Q: What surface of the target does this nanobody cover?

A: It covers adjoining strands, nearby helices and loops on the GIY-YIG domain of UvrABC system protein C from Methanothermobacter thermautotrophicus. Every structure and outcome here comes from computational prediction, with nothing measured in a lab.

Q: I have both chains, each numbered sequentially, with no antibody numbering scheme.

The target is: DATGVYIFRDRDDRVLYVGKSISIRKRVSSYFREQENPRLRIMMRHLESIEYILTQNEKEALILESNLIKRYRPPYNV

The starting nanobody is: EVQLVESGGGLVQPGGSLRLSCAASGFFLTWYTMHWVRQAPGKGLEWIGRIDIGGITEYAPSLKSLVTISRDNSKNTLYLQMNSLRAEDTATYYCVRGPGSRPNNGRSHWGQGTTVTVSS

Predicted structure:
Amino acid sequence: DATGVYIFRDRDDRVLYVGKSISIRKRVSSYFREQENPRLRIMMRHLESIEYILTQNEKEALILESNLIKRYRPPYNV
Amino acid sequence: EVQLVESGGGLVQPGGSLRLSCAASGFFLTWYTMHWVRQAPGKGLEWIGRIDIGGITEYAPSLKSLVTISRDNSKNTLYLQMNSLRAEDTATYYCVRGPGSRPNNGRSHWGQGTTVTVSS
């Protein structure tokens, strides 16, 4: 399990959400547990793929996450 | 490196059943929507069905009663169960990783295929 960024995409390959974690596998797994947030439940219904990009540390993950959010403007990122 | 390796094809009699396997490596199979597609000799590609990240399946209407897509997360393997096989099911069967309701060339990864021949 590793530090980096994960990218959620829908059936049209549109980016739904970008996140970072020091443990990508654990963070991604948590999304499959029951969601109290209705917005997240809707996002999970559209989810078709999860891509990840490893980084050397959390600061690099933060920078990459920020750049990807700016580039893709995902609907589920604030 | 992403790899998809289909197996389980062969010669089968009409009315028979066959389960195809697709071993995935280089990625977590349950993190992607997966498809099965076939190509009969001299014909174009025919989409069979898909299984999404949540395990929900969708099938081509004409094949819905004849096929089942499943996966085994512990083996990182996708399956296609085919029943009541007919001569028109003779084709090369491909396992495809890709987003969308149908595979596309931009983000899809294809296996090499496994050939099923339905004949007496």

How do they meet?

A: In the binder's CDR1, Trp31, Tyr32 and Thr33 run along target Glu48 to Ile50. In CDR2, Ile53 rests against target Phe32 and Leu47, and Arg50 pairs with target Glu48. CDR3 reaches the target loop from Arg11 to Asp13. This design is the first incumbent, meaning the best so far. Each variant is built on the incumbent and compared with it, and only improvements carry forward.

Q: What does p.Thr33Lys do in CDR1?

A: It is predicted to weaken binding greatly. Binder Thr33 hydrogen-bonds to both the backbone and side chain of target Glu48, whereas the lysine variant has no reliable pose. A long side chain may not fit here, even with a complementary charge.

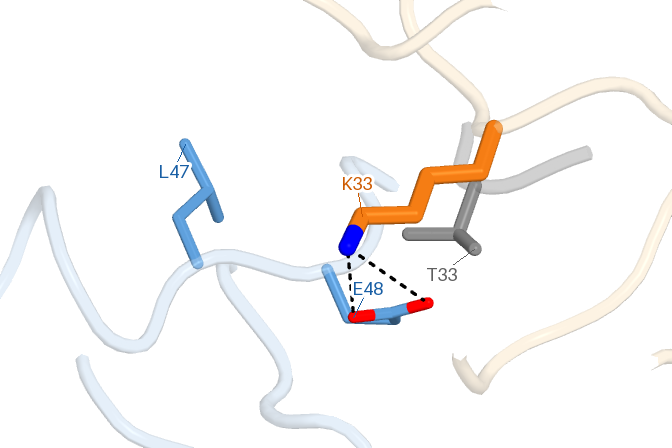
The p.Thr33Lys site with target Leu47 and Glu48, showing the old side chain in gray, the new in orange and target residues in blue. Only one of the repeated predictions is pictured each time, with dashes for its possible hydrogen bonds; the discussion ignores those that don't recur across predictions.

Q: What about p.Trp31Phe with p.Asp52Ser and p.Ile53Leu in CDR2?

A: This variant is predicted to bind far worse. In the incumbent, Trp31 lies against target Ile24, Arg25, Val28, Ile50 and Tyr52, Ile53 covers the patch around target Phe32, and Asp52 makes no stable contact. The variant's placement is uncertain, and no single substitution can be blamed.

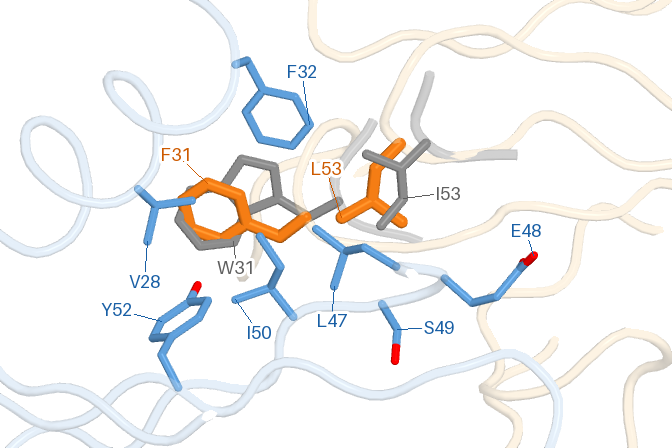
Substitutions p.Trp31Phe and p.Ile53Leu among target residues including Val28, Phe32, Leu47 and Ile50.

Q: And p.Ile53Leu with p.Arg107Gly in CDR3?

A: The pair is expected to reduce affinity. Glycine removes the side chain that forms a salt bridge with target Asp13, a plausible cost. Without a dependable pose, the leucine's part is unclear.

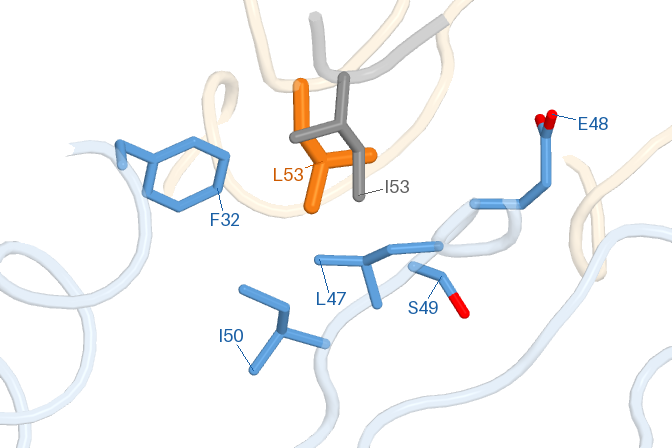
The p.Ile53Leu site with target Phe32 and Leu47 through Ile50.

Q: How do p.Trp31Arg, p.Thr33Tyr and p.Ser101Val fare?

A: They are predicted to weaken binding sharply, and no trustworthy complex emerges. A charge enters Trp31's largely hydrophobic site, and a bulky ring replaces the threonine beside target Glu48, either of which could hurt. Binder Ser101, in CDR3, only grazes target Arg11 beforehand.

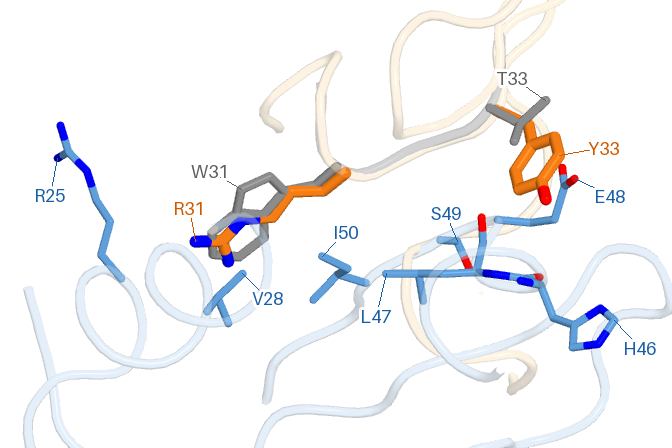
Substitutions p.Trp31Arg and p.Thr33Tyr overlaid on the incumbent's pose, near target Arg25, Val28, Glu48 and Ile50.

Q: What happens with p.Phe28Glu, p.Thr33Arg and p.Arg107Gly?

A: The prediction is much worse binding, with no settled pose. Binder Phe28, in CDR1, merely brushes target Arg25, so disturbing the bonds from Thr33 to target Glu48 and from Arg107 to target Asp13 seems the likelier cause.

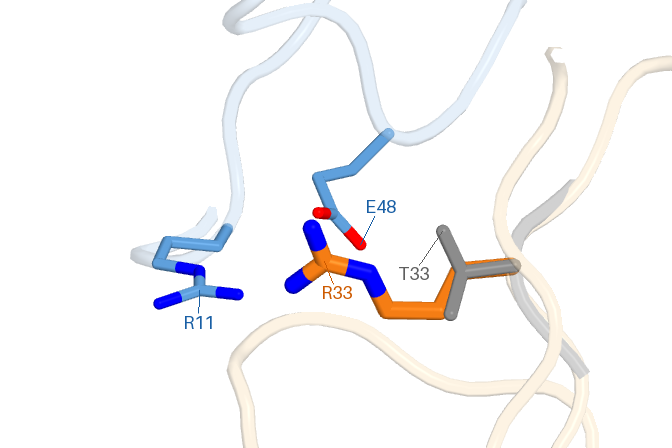
Substitution p.Thr33Arg overlaid on the incumbent's pose, with target Arg11 and Glu48.

Q: And with p.Arg50Gln, p.Gly100Glu and p.Ser101Glu?

A: These are expected to reduce affinity greatly. Glutamine cannot keep Arg50's salt bridge to target Glu48, and replacing flexible Gly100 may strain its backbone hydrogen bond to target Arg11. Both ideas are tentative because the variant cannot be placed reliably.

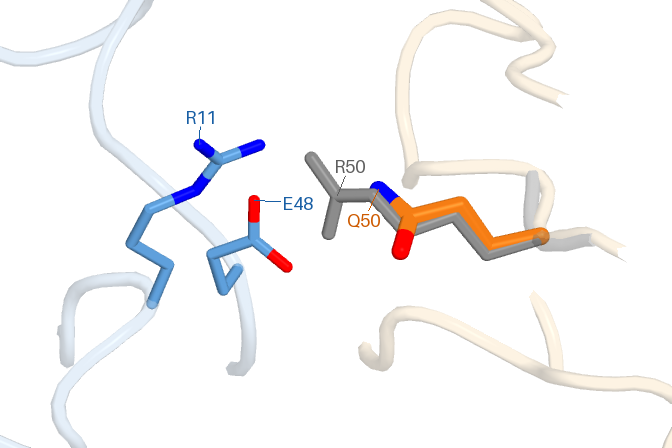
Substitution p.Arg50Gln overlaid on the incumbent's pose, with target Arg11 and Glu48.

Q: What about p.Thr30Asn in CDR1 with p.Gly54Phe in CDR2?

A: This variant is predicted to bind better and becomes the incumbent. Binder position 30 has no lasting contact before or after. Phe54 reaches target Phe32 and Met44, which the glycine does not, so added hydrophobic burial is a likely, though not isolated, cause. Binder Tyr32 also gains packing against target Ile50, while Ile53 loses target Ser49.

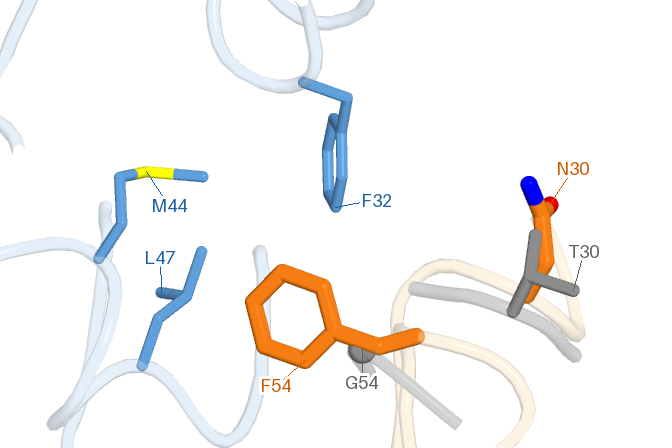
Substitutions p.Gly54Phe and p.Thr30Asn, with target Phe32, Met44 and Leu47.

Q: What does p.Arg50Lys do alone?

A: Predicted binding is about the same, so the incumbent stays. Lysine gives up the salt bridge to target Glu48 but also avoids the like charge of target Arg11. The two effects may cancel.

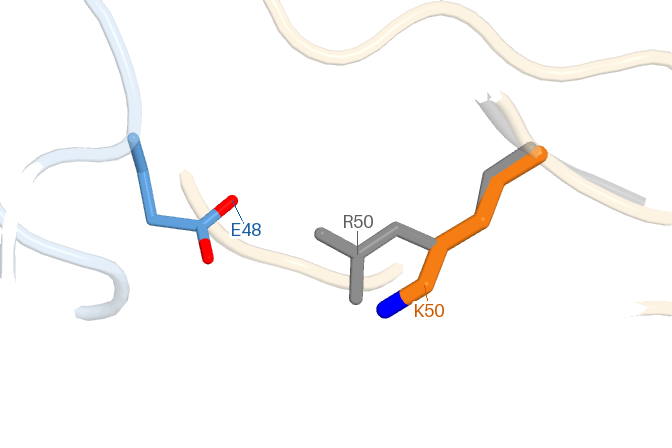
The p.Arg50Lys site with target Glu48.

Q: How about p.Phe28Tyr, p.Trp31Val and p.Arg107Asn?

A: Together they are predicted to weaken binding severely. The incumbent's Phe28 now lies against target Arg25 and Tyr52, both shared with Trp31. Valine probably cannot fill the tryptophan's space, and asparagine lacks the charge to pair with target Asp13, but the new contacts are too uncertain to read.

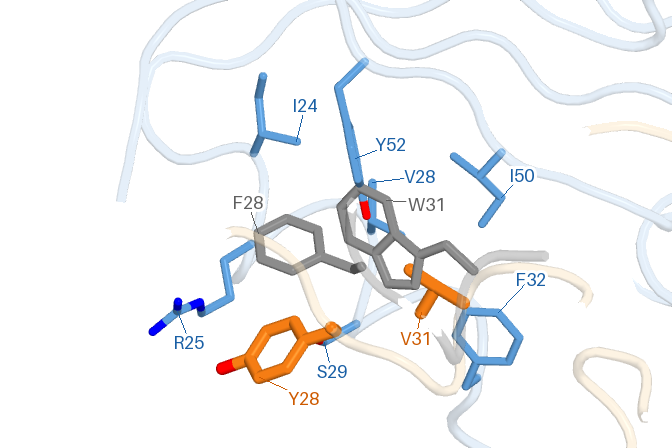
Substitutions p.Trp31Val and p.Phe28Tyr among target residues including Ile24, Arg25, Val28 and Tyr52.

Q: And p.Ile53Leu by itself?

A: It is expected to enhance affinity and joins the incumbent. The isoleucine at this stage touches target Phe32 and Leu47; leucine keeps both and adds Glu48, Ser49 and Ile50. Branching farther from the backbone seems to fit better. The earlier losses involving this leucine therefore probably reflect its companion substitutions, although the background differs.

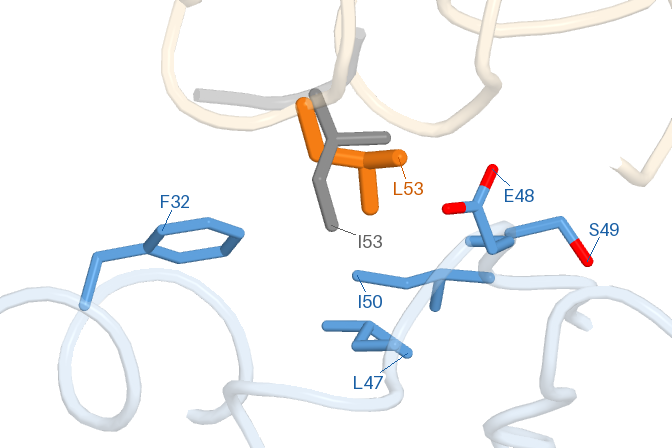
The p.Ile53Leu site with target Phe32 and Leu47 through Ile50.

Q: What follows from p.Phe54Ile?

A: The variant is predicted to bind worse. Isoleucine still meets target Phe32 and Met44 and adds Arg45, yet CDR1 loses packing: Phe28 with target Tyr52, Trp31 with target Ile24, and Tyr32 with target Ile50. An aromatic ring here may seat the whole binder better.

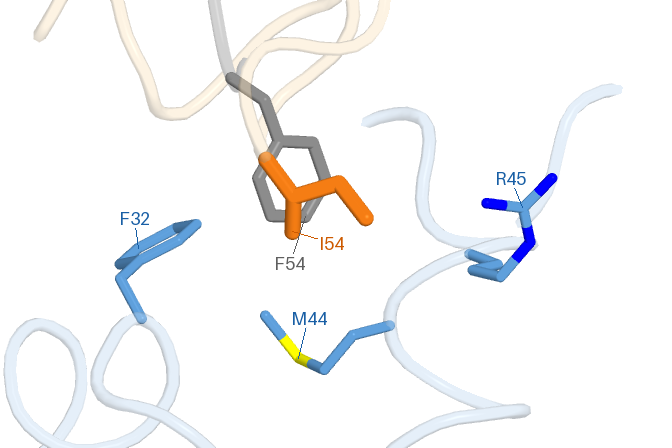
The p.Phe54Ile site with target Phe32, Met44 and Arg45.

Q: What about p.Trp31Phe with p.Thr33Ser?

A: They are expected to reduce affinity substantially. The smaller ring keeps target Val28, Ile50 and Tyr52 but loses Ile24 and Arg25. Serine retains only part of threonine's hydrogen bonding to target Glu48, and binder Tyr32 stops packing against target Ile50. Even conservative changes appear to loosen this stretch.

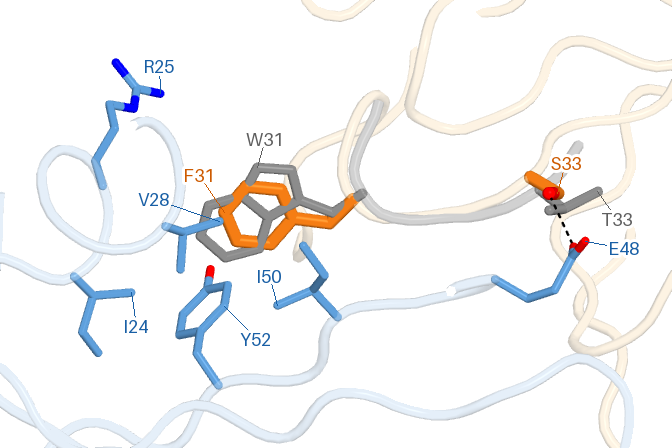
Substitutions p.Trp31Phe and p.Thr33Ser, with target Ile24, Arg25, Val28, Glu48, Ile50 and Tyr52.

Q: And p.Trp31Phe with p.Pro99Tyr in CDR3?

A: Far worse binding is predicted. Phe31 again misses target Ile24 and Arg25, and Tyr99 gives up proline's contact with target Asp13. Binder Thr33 gains packing against target Glu48, but Arg50 parts from target Glu48 and Arg11, and Tyr32 loses its packing against target Ile50. The recurring loss of tryptophan is suspect, though not isolated.

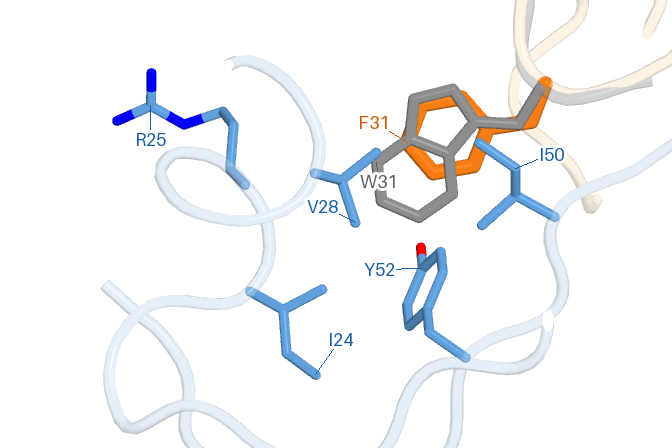
The p.Trp31Phe site with target Ile24, Arg25, Val28, Ile50 and Tyr52.

Q: How do p.Tyr32Arg and p.Gly100Leu fare?

A: They are predicted to weaken binding greatly. Binder Arg32 keeps target Ser49 and trades packing against Ile50 for a salt bridge with Glu51, while Thr33 gains packing against target Glu48. In CDR3, Leu100 loses the backbone hydrogen bond to target Arg11, and Pro99 leaves target Asp13. The new charge pair apparently cannot compensate.

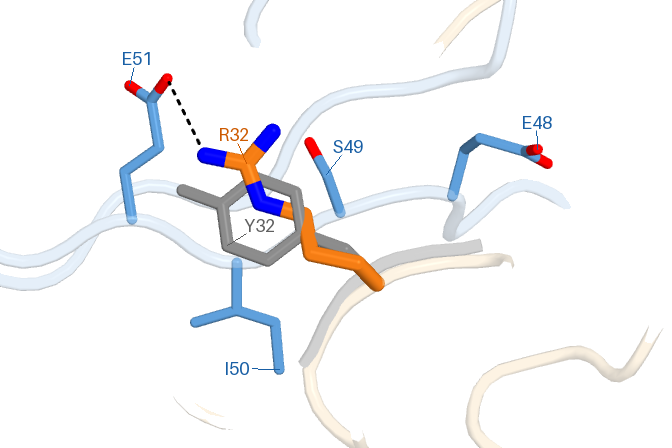
The p.Tyr32Arg site with target Glu48 through Glu51.

Q: What about p.Phe54Trp with p.Pro99Trp and p.Gly106Asn in CDR3?

A: The combination is predicted to strengthen binding, and all three enter the incumbent. Trp54 keeps target Phe32 and Met44 and extends to Leu47. Trp99 loses proline's contact with target Asp13, which Asn106 now touches. Binder Leu53 loses target Ser49, and Gly100 its bond to target Arg11. The larger ring at 54 may outweigh those losses, but credit cannot be separated.

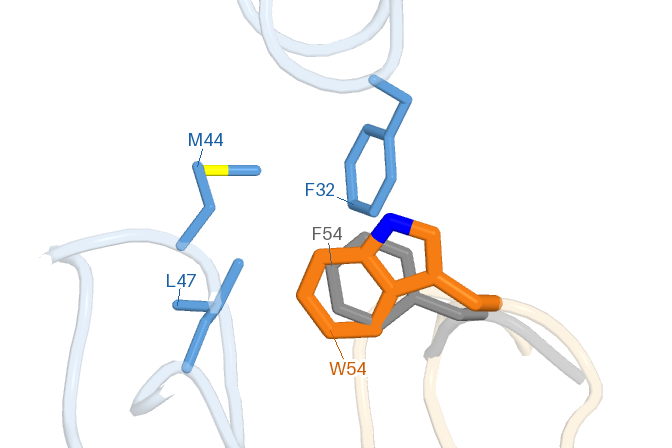
The p.Phe54Trp site with target Phe32, Met44 and Leu47.

Q: And p.Tyr32His with p.Asn106Ala?

A: This variant is predicted to bind better and takes over as incumbent. His32 keeps the contact with target Ser49 and the hydrogen bond to Ile50's backbone, though no longer packing against Ile50. Ala106 lets go of target Asp13. Elsewhere in CDR3, Arg97 gains a salt bridge with target Glu51, so the benefit may be indirect.

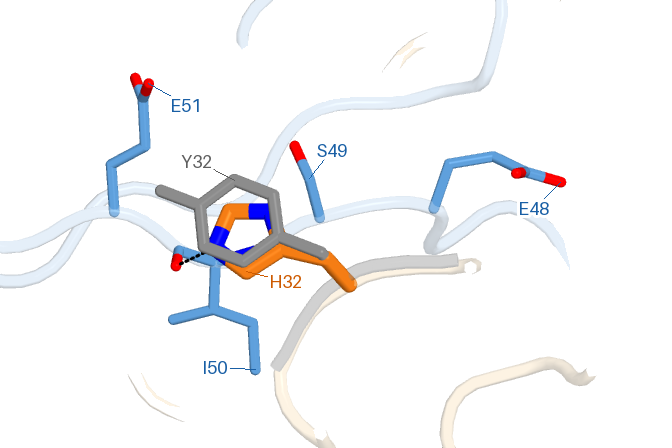
The p.Tyr32His site with target Glu48 through Glu51.

Q: What does p.Arg102Tyr do in CDR3?

A: Expected affinity is essentially unchanged, and the incumbent stands. The arginine only skims target Asp12 and tyrosine finds no consistent partner, suggesting a peripheral position.

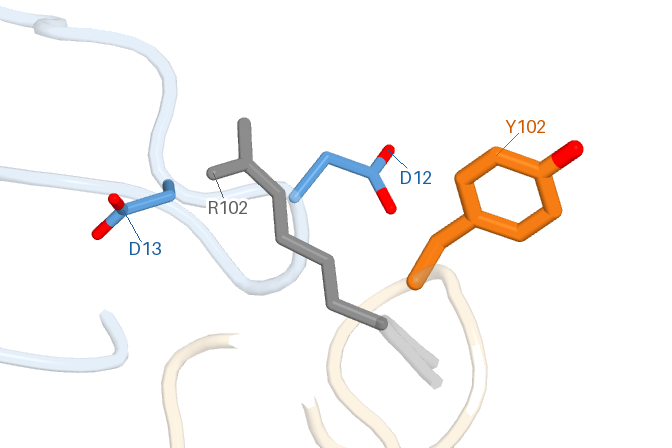
The p.Arg102Tyr site with target Asp12 and Asp13.

Q: How about p.Phe28Leu with p.His32Gln?

A: They are expected to reduce affinity. Glutamine preserves histidine's contacts with target Ser49 and Ile50, whereas Leu28 loses target Tyr52 and scarcely reaches Arg25. That points to the missing ring at binder position 28, without proving it.

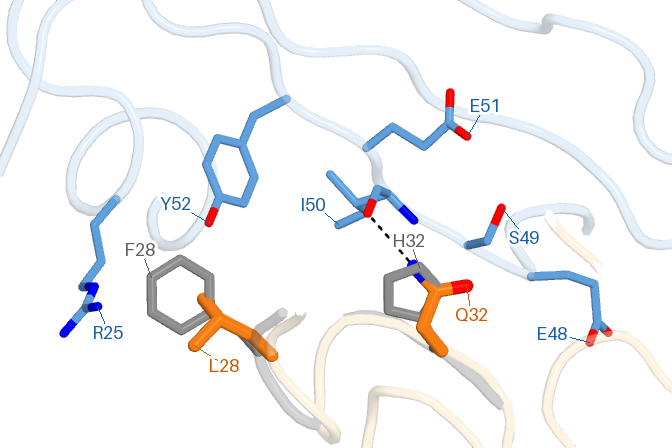
Substitutions p.His32Gln and p.Phe28Leu, with target Arg25 and Glu48 through Tyr52.

Q: Which design ranks highest overall?

A: The incumbent carrying p.Thr30Asn, p.Tyr32His, p.Ile53Leu, p.Gly54Trp, p.Pro99Trp and p.Gly106Ala relative to the start. It is predicted to bind far better than the starting nanobody, with a confidently modelled interface.

Its sequence is: EVQLVESGGGLVQPGGSLRLSCAASGFFLNWHTMHWVRQAPGKGLEWIGRIDLWGITEYAPSLKSLVTISRDNSKNTLYLQMNSLRAEDTATYYCVRGWGSRPNNARSHWGQGTTVTVSS

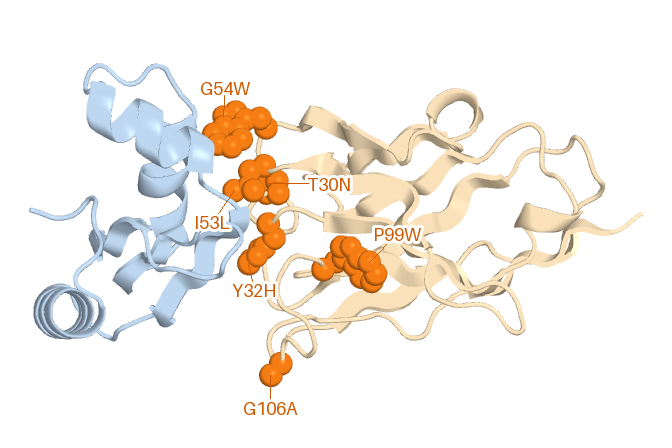
The whole final complex, with the target in pale blue, the binder in pale orange and side chains that differ from the start as orange spheres.

Q: So what does this target want from a binder?

A: The predictions favor a CDR1 hydrogen-bonded along target Glu48 to Ile50. That means a broad tryptophan at binder position 31 spanning helix and strand, a compact threonine at 33, a ring at 28 against target Arg25 and Tyr52, and histidine at 32, judged only alongside Ala106. In CDR2 they favor leucine at 53 and a large aromatic at 54, covering target Phe32, Met44 and Leu47. Binder Arg97 and Arg107 supply positive partners for target Glu51 and Asp13, while lysine at binder position 50 or tyrosine at 102 makes little predicted difference.

They disfavor lysine at binder position 33 and isoleucine in place of the ring at 54. On the less direct evidence of combined substitutions, they also argue against replacing binder Trp31 or Gly100, making other changes at Thr33, or removing the ring of Phe28 or the charge of Arg107.